# Changing an antibody Fv against a lytic polysaccharide monooxygenase

Target, a lytic polysaccharide monooxygenase from leotiomyceta: MRTSIVVALSSLSLTVMGCSTVTKVTHTFYGYPDNDPAGPATAYDCGRGFKAGGTGTYTDPLTFASAPGEFTQCEVIYDPYLRKYLRFEDYCAQCTTDWKANPKINHIDVWTGSTTVNGGQNQIQCENDLTPADRSQTIVRQPSANLPVDKTALYVKGASPACRTSHIYNSYNIRDYC

Starting Fv, with each chain numbered sequentially: VH: EVQLVESGGGLVQPGGSLRLSCAASEFDIEDFDMSWVRQAPGKGLEWVSVIRVEGKTYYADSVKGRFTISRDNSKNTLYLQMNSLRAEDTGVYYCARDYKSALDYWGQGTLVTVSS VL: DIQMTQSPSSLSASVGDRVTITCQASQDIKTKLNWYQQKPGKAPKLLIFDAEFLMTGVPSRFSASGSGTDFTFTISSLQPEDIATYYCHQGYSYPYTFGQGTRLEIK

Backbone model:
């Protein structure tokens, strides 16, 4: 620290917990038609009443599912691939299998689409089209609250286009976000 | 297919103790909340206890302080330690997997009879 | 604790009849209401999850709806194999609580 560290090497700043990054994160997508069971229900109540949702802002993060123990329940992360804040609100069976692998595989499964309208096979195809290569993305844990947000919904049944693949971001510098 | 098999039931006098076991197969119990539910003869279902994935436990008021839920993940087995048993603890005890706040798989149950 | 009141406590109907069972929660439980079938001498089986969603393999004659405090379970055309006791269950908060059950018989 330019000031007190020379003076107070020892504390201060010790540190405010800052953000951190996790690389090689597998991203998959799910929603109403392929949830288990189908519908909007989630495993954890993070203030949404056990339902998926969110616009992707810091105060209204988009639901993601993952493995117990990989993230803390209701933890908020930032995802540069989507330019959205995400919150760990649900259990993901494949993510849990991946987290028990050796070596462990980081995996998030991100909610897409409506919580009331079944998007059917068109939505499932959109989920596949949104999915990047395995282990290809980086996320930010303990993100600052002021990162840029794209609130565009990734799937809207009946829209033109219904699947919004133009709102994924394959090229980013993680240093811009952490 | 998912299976849950309870054991350890039997006849015990009031004030006695029993330990119930529930062996799980085709899934890892460390990944799910797990509950015990009991049913007195001819009566309805009563939830007894849960152990959550993170290890936190909750109990029905009727058993709090007397029963302890636990698990051994290496043996894929859930336990219920029942102490200071009373006649009203008599019933069939089921273990169940708790998924999204619903009990989606149940064992066949083990009978506990508390009688003098 | 959340009290679950189930009606009726018993019911006799003919094959092909529509059967309706209701469940009322003493406070708002959102949609965290599940329905179980228990045949004599067997463990309960989850039929309907989160107020309305059928579990895999459950016949389409079963349905349910509701939110908040009032929930309904329906068998559209009763079959002989549907003889059982049916329970509602709230999964909203601990302790979980069940309705007292509805025993369904064929006339």
């Amino acid at each position: 620290m330019r000031t007190s560290i020379v003076v107070a090497l020892s504390s201060l700043s010790l540190t405010v917990m800052g953000c951190s990054t996790v690389t090689k994160v597998t991203h998959t997508f799910y929603g109403y038609p392929d949830n288990d069971p189908a519908g909007p229900a989630t495993a954890y109540d993070c203030g949404r009443g056990f339902k998926a949702g969110g616009t992707g802002t810091y105060t209204d993060p988009l639901t993601f599912a993952s493995a117990p123990g990989e993230f803390t329940q209701c933890e908020v992360i930032y995802d540069p691939y989507l330019r959205k804040y995400l919150r760990f609100e649900d259990y993901c069976a494949q993510c849990t299998t991946d987290w028990k692998a050796n070596p462990k595989i980081n995996h998030i499964d991100v909610w897409t689409g409506s919580t009331t309208v079944n998007g059917g096979q068109n939505q499932i195809q959109c989920e596949n089209d949104l999915t990047p290569a395995d282990r290809s993305q980086t996320i930010v844990r303990q993100p600052s609250a002021n990162l840029p947000v794209d609130k565009t919904a990734l799937y809207v049944k009946g829209a033109s286009p219904a699947c919004r693949t133009s709102h994924i971001y394959n090229s980013y510098n993680i240093r811009d976000y952490c | 297919e998912v299976q849950l098999v309870e054991s350890g039931g039997g006849l015990v006098q009031p004030g006695g103790s029993l330990r119930l076991s529930c062996a799980a197969s085709e899934f890892d119990i460390e990944d799910f909340d797990m509950s015990w539910v009991r049913q007195a003869p001819g009566k309805g279902l009563e939830w007894v206890s849960v152990i959550r994935v993170e290890g936190k436990t909750y109990y029905a008021d009727s058993v709090k302080g007397r029963f302890t839920i636990s698990r051994d993940n290496s043996k894929n087995t859930l336990y219920l330690q029942m102490n200071s048993l009373r006649a009203e603890d008599t019933g069939v005890y089921y273990c169940a997997r708790d998924y999204k706040s619903a009990l989606d798989y149940w064992g066949q149950g083990t009978l506990v009879t508390v009688s003098s | 604790d959340i009290q679950m009141t189930q009606s009726p406590s018993s019911l006799s109907a003919s094959v092909g009849d529509r059967v309706t069972i209701t469940c009322q929660a003493s406070q708002d439980i959102k949609t965290k209401l599940n329905w179980y079938q228990q045949k004599p001498g067997k463990a309960p089986k989850l039929l309907i999850f989160d107020a309305e969603f059928l579990m895999t393999g459950v016949p389409s004659r079963f349905s349910a709806s509701g939110s908040g405090t009032d929930f309904t379970f329906t068998i559209s055309s009763l079959q002989p194999e549907d003889i059982a006791t049916y329970y509602c269950h709230q999964g909203y908060s601990y302790p979980y609580t069940f309705g007292q059950g509805t025993r369904l018989e064929i006339k």

All structures and outcomes here are computational predictions, not assay results.

## Trial 1: heavy D31->G, light T31->D

With heavy D31->G and light T31->D, the target was predicted to find the Fv a far looser partner than the starting design, which remained the template. Heavy D31 had formed a salt bridge with target K100 and packed against T96 in the same helical region, while light T31 had hydrogen-bonded to target K51. Glycine could supply neither charge nor side-chain packing, but no reliable pose emerged to show which change mattered.

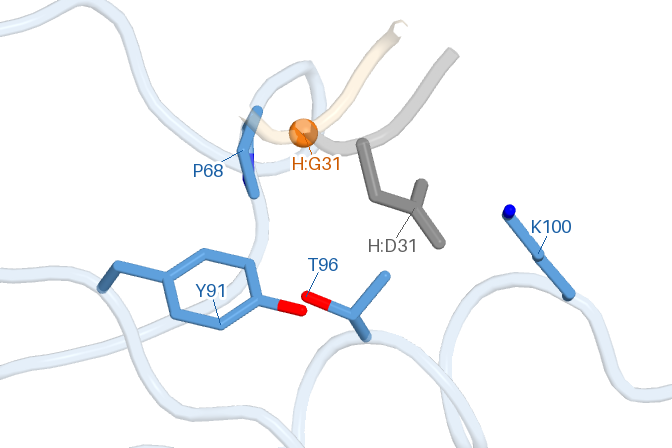
Heavy D31->G near target T96 and K100, with the old side chain gray, the new orange and target residues blue. The close-ups each come from a single predicted structure, whose polar contacts are dashed; only those that persist from model to model count as bonds in the text.

## Trial 2: heavy Y99->D, light F53->V

For heavy Y99->D with light F53->V, the binding prediction was greatly weakened relative to the template. Heavy Y99, in CDR-H3, had hydrogen-bonded to the target's D36 backbone and rested against its strand residue Y91. Light F53 had covered target P40. The variant could not be placed confidently, perhaps because shorter side chains surrendered both packing surfaces.

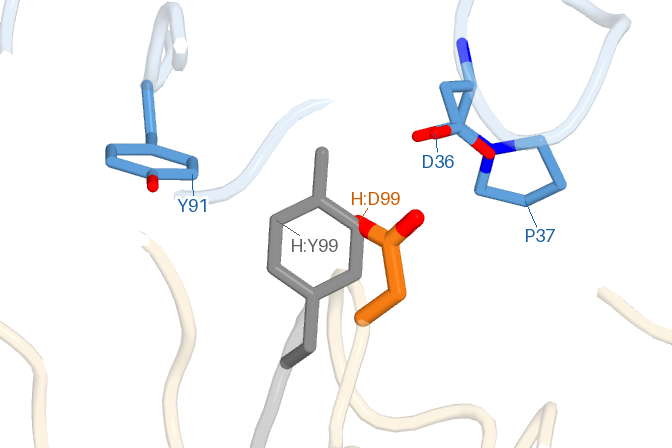
Heavy Y99->D near target D36, P37 and Y91.

## Trial 3: heavy Y99->M, light K32->M

The variant with heavy Y99->M and light K32->M was expected to bind more weakly than the template. Methionine kept hydrophobic bulk at heavy 99 but lacked tyrosine's ring and hydroxyl. Light K32 had lain against target F50, and an uncertain pose left its replacement's role unknown.

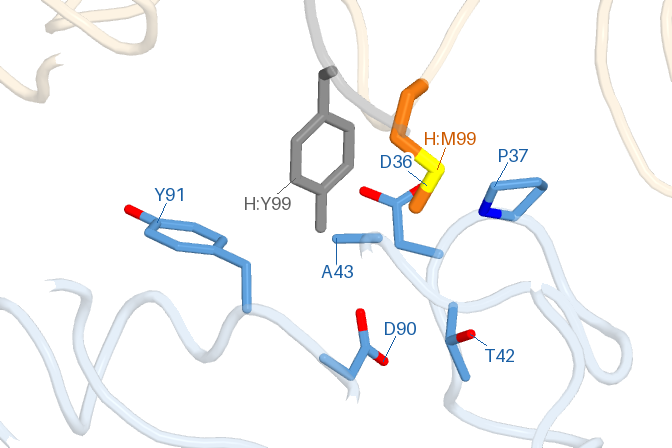
Heavy Y99->M near target D36, D90 and Y91.

## Trial 4: heavy Y99->K, light F49->L, D50->N, F53->V

After heavy Y99->K and light F49->L, D50->N and F53->V, modelled binding moved downward. Light F49, a framework residue, had packed against target P37 and A41, and light D50 had paired with target K51. Together the changes removed three aromatic rings and a complementary charge, and no dependable pose resulted.

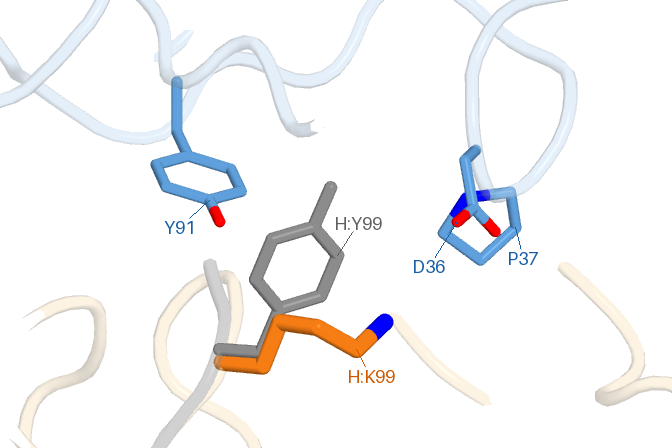
Heavy Y99->K, overlaid on the template's pose, near target D36, P37 and Y91.

## Trial 5: heavy K56->T, light Y92->L

Introducing heavy K56->T and light Y92->L gave the target a predicted tighter partner, which became the template. Heavy 56 made no consistent contact before or after, and light 92, in CDR-L3, only grazed target F50 as either residue. The contacts did not explain the gain.

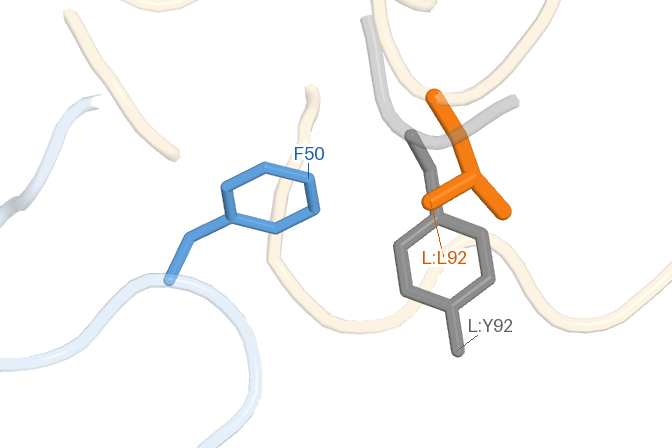
Light Y92->L beside target F50.

## Trial 6: heavy E30->I, F32->H

For heavy E30->I with F32->H, predicted binding was essentially unchanged, and the template was kept. Isoleucine gave up the glutamate's salt bridge and most of its packing with target K100. Histidine preserved ring packing against target Y91 and added a hydrogen bond to it. The loss and gain may have cancelled.

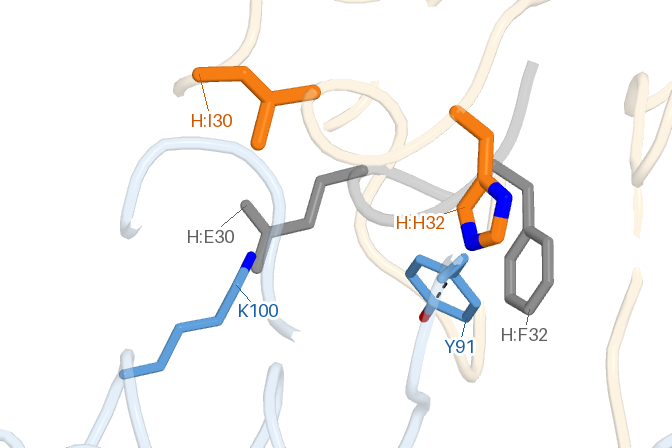
Heavy F32->H and E30->I near target Y91 and K100.

## Trial 7: heavy I29->V, D33->P, light I29->V, M55->Q

With heavy I29->V and D33->P plus light I29->V and M55->Q, expected binding was far weaker than the template's. Of these residues, only light M55 had steadily touched the target, at P37. No reliable pose was obtained. The other three might have influenced CDR shape, but contacts offered little explanation.

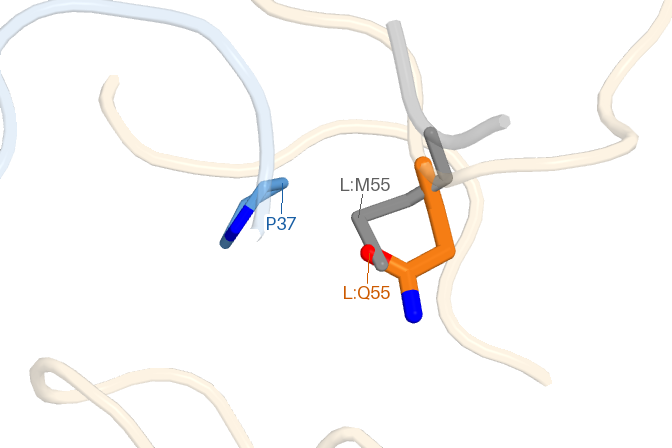
Light M55->Q beside target P37.

## Trial 8: heavy D31->N, F32->L, light F49->W, D50->N

Following heavy D31->N and F32->L with light F49->W and D50->N, modelled binding fell sharply. Neutral asparagines could not reproduce the salt bridges to target K100 and K51. The changes also removed the ring facing target Y91 and enlarged the one facing P37 and A41. With the pose unresolved, any could have contributed.

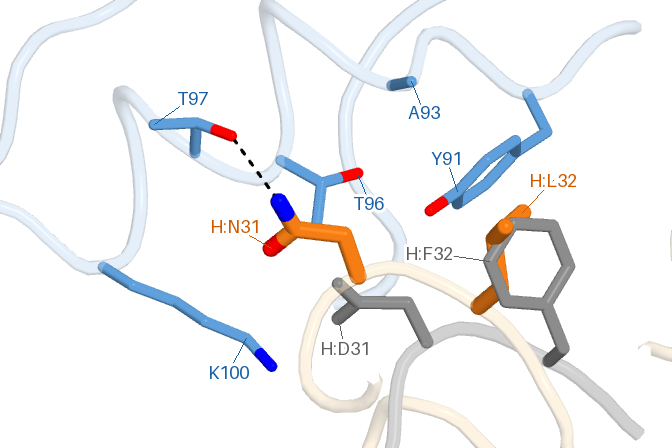
Heavy D31->N and F32->L near target Y91, T96 and K100.

## Trial 9: light I29->V, K32->A

Given light I29->V and K32->A, the target was predicted to find a much tighter partner, and this became the template. Light 29 still made no steady contact, and alanine abandoned the lysine's packing against target F50. The pose shifted, and heavy K100 lost its salt bridge to target D90. Trimming CDR-L1 may have allowed a better overall fit, although the two changes were not separated.

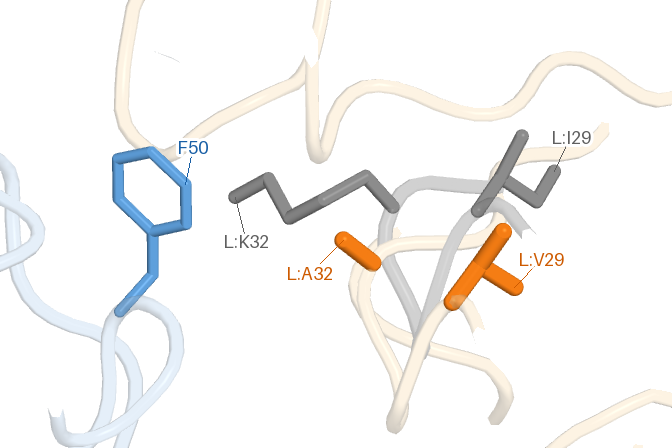
Light K32->A and I29->V near target F50.

## Trial 10: heavy Y99->D, light F53->T

For heavy Y99->D with light F53->T, the binding prediction was greatly weakened. In the shifted template, heavy Y99 still lay against target Y91, and light F53 covered both G39 and P40. Small polar residues probably replaced these rings poorly, though the variant's pose was uncertain.

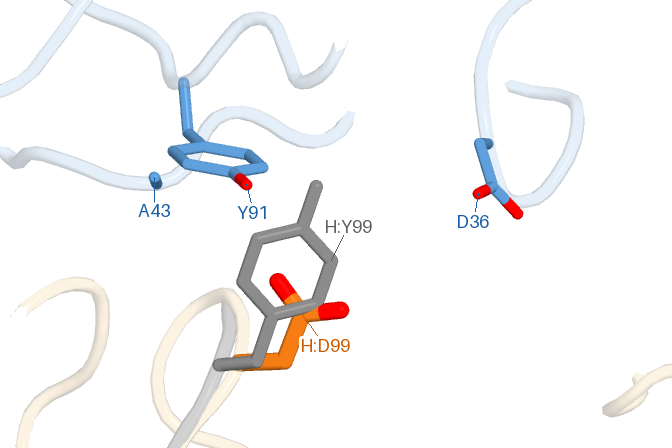
Heavy Y99->D, overlaid on the template's pose, near target D36, A43 and Y91.

## Trial 11: heavy D33->P, R52->Q, S101->A, light M55->Q

Combining heavy D33->P, R52->Q and S101->A with light M55->Q was expected to strengthen binding, and the variant became the template. Heavy A101 packed against target F50 as serine had, offering a less polar surface that plausibly suited the ring. Heavy 52 lost its hydrogen bond to target Q73, heavy 33 remained without steady contact, and light 55 still only brushed target P37. Heavy Y99 regained its bond to the target's D36 backbone, while heavy K100 stopped packing against target A43. No single change could be credited.

Three of trial 7's changes had now been accepted, casting suspicion on heavy I29->V, although the surrounding sequence differed.

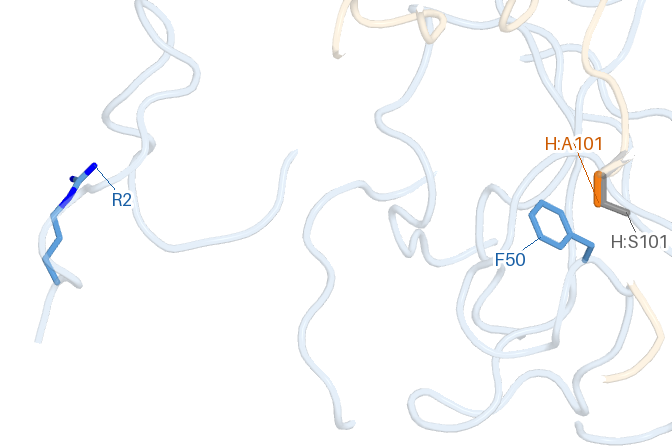
Heavy S101->A near target R2 and F50.

## Trial 12: light D50->E, G91->T

After light D50->E and G91->T, modelled binding dropped steeply. Glutamate kept the charge but lost the salt bridge to target K51 and the packing on A41, lying against F50 instead. Light 91 lost its faint contact with target F50, and light L92, which by now packed there, lost that packing. Both changes added bulk, suggesting that this region had little room to spare.

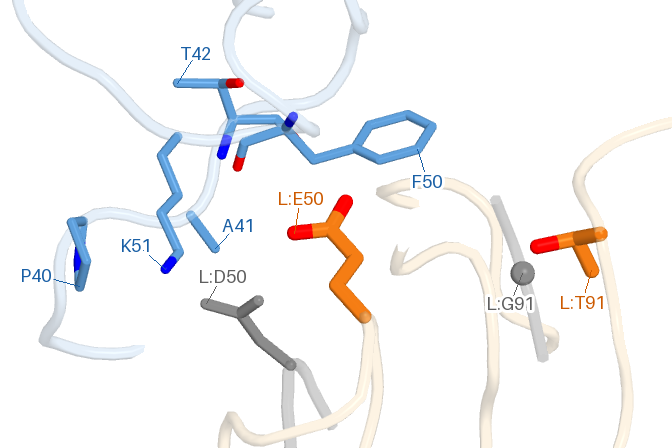
Light D50->E and G91->T near target A41, F50 and K51.

## Trial 13: heavy E30->V, D31->N, F32->I, light L92->Y

With heavy E30->V, D31->N and F32->I plus light L92->Y, the target was predicted to find a far looser partner, without a trustworthy pose. Two acids facing target K100 disappeared along with the ring facing Y91, and a larger residue returned beside F50. Trial 6 had tolerated losing heavy E30, but had retained heavy D31 and a ring at heavy 32.

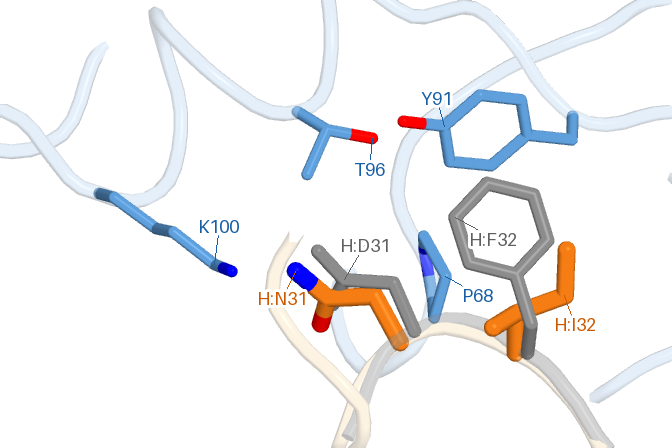
Heavy D31->N and F32->I, overlaid on the template's pose, near target Y91, T96 and K100.

## Trial 14: heavy D31->W, F32->M, K100->D, light F53->K

For heavy D31->W, F32->M and K100->D with light F53->K, predicted binding was greatly weakened and the pose uncertain. Heavy K100 had hydrogen-bonded to target N35 and the backbones of D36 and A41, while packing against A41 and T42. Aspartate lacked both the reach and the donor group for that role. The other changes removed an acid facing target K100 and the rings facing Y91 and P40.

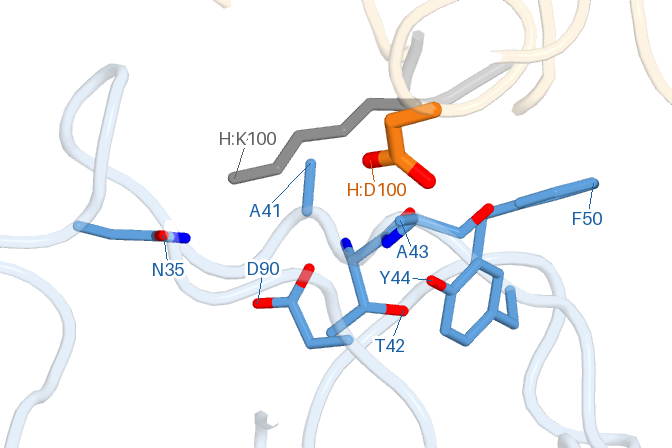
Heavy K100->D, overlaid on the template's pose, near target N35, A41, T42 and D90.

## The final template

The best design came from trial 11. It carried heavy D33->P, R52->Q, K56->T and S101->A, and light I29->V, K32->A, M55->Q and Y92->L. It had a confidently modelled interface and was predicted to bind far better than the starting design.

Final sequence: VH: EVQLVESGGGLVQPGGSLRLSCAASEFDIEDFPMSWVRQAPGKGLEWVSVIQVEGTTYYADSVKGRFTISRDNSKNTLYLQMNSLRAEDTGVYYCARDYKAALDYWGQGTLVTVSS VL: DIQMTQSPSSLSASVGDRVTITCQASQDVKTALNWYQQKPGKAPKLLIFDAEFLQTGVPSRFSASGSGTDFTFTISSLQPEDIATYYCHQGLSYPYTFGQGTRLEIK

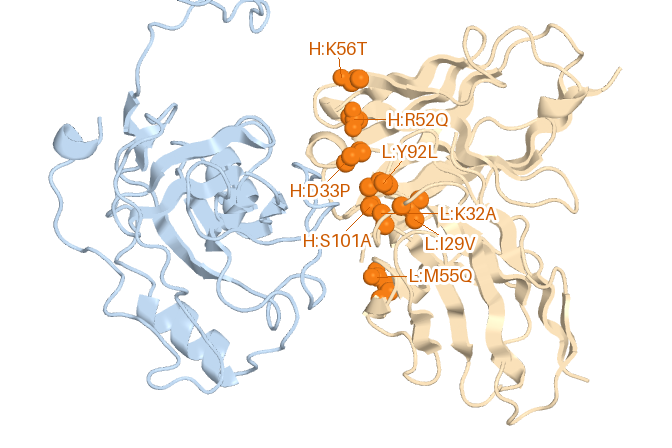
The final complex, with the target pale blue, the Fv pale orange and side chains differing from the start as orange spheres.

## What the predictions favored

Because changes always came in groups, these preferences are inferences. The target's loop from N35 to T42 favored a long hydrogen-bond donor, lysine, at heavy 100 and aromatic rings at light 49 and 53. Tyrosine at heavy 99 linked that loop to target Y91, and every variant replacing it fared worse. Target Y91 also favored a ring at heavy 32, either phenylalanine or histidine.

The target's lysines favored acids: heavy D28, D31 and the apparently more expendable E30 for K100, and the short aspartate at light 50 for K51. Around target F50, the predictions favored modest nonpolar side chains, namely heavy A101 and light A32 and L92, with glycine kept at light 91. They disfavored combinations that stripped the aromatic contacts, neutralized several acids, reversed the charge of heavy K100 or added bulk at light 50 and 91.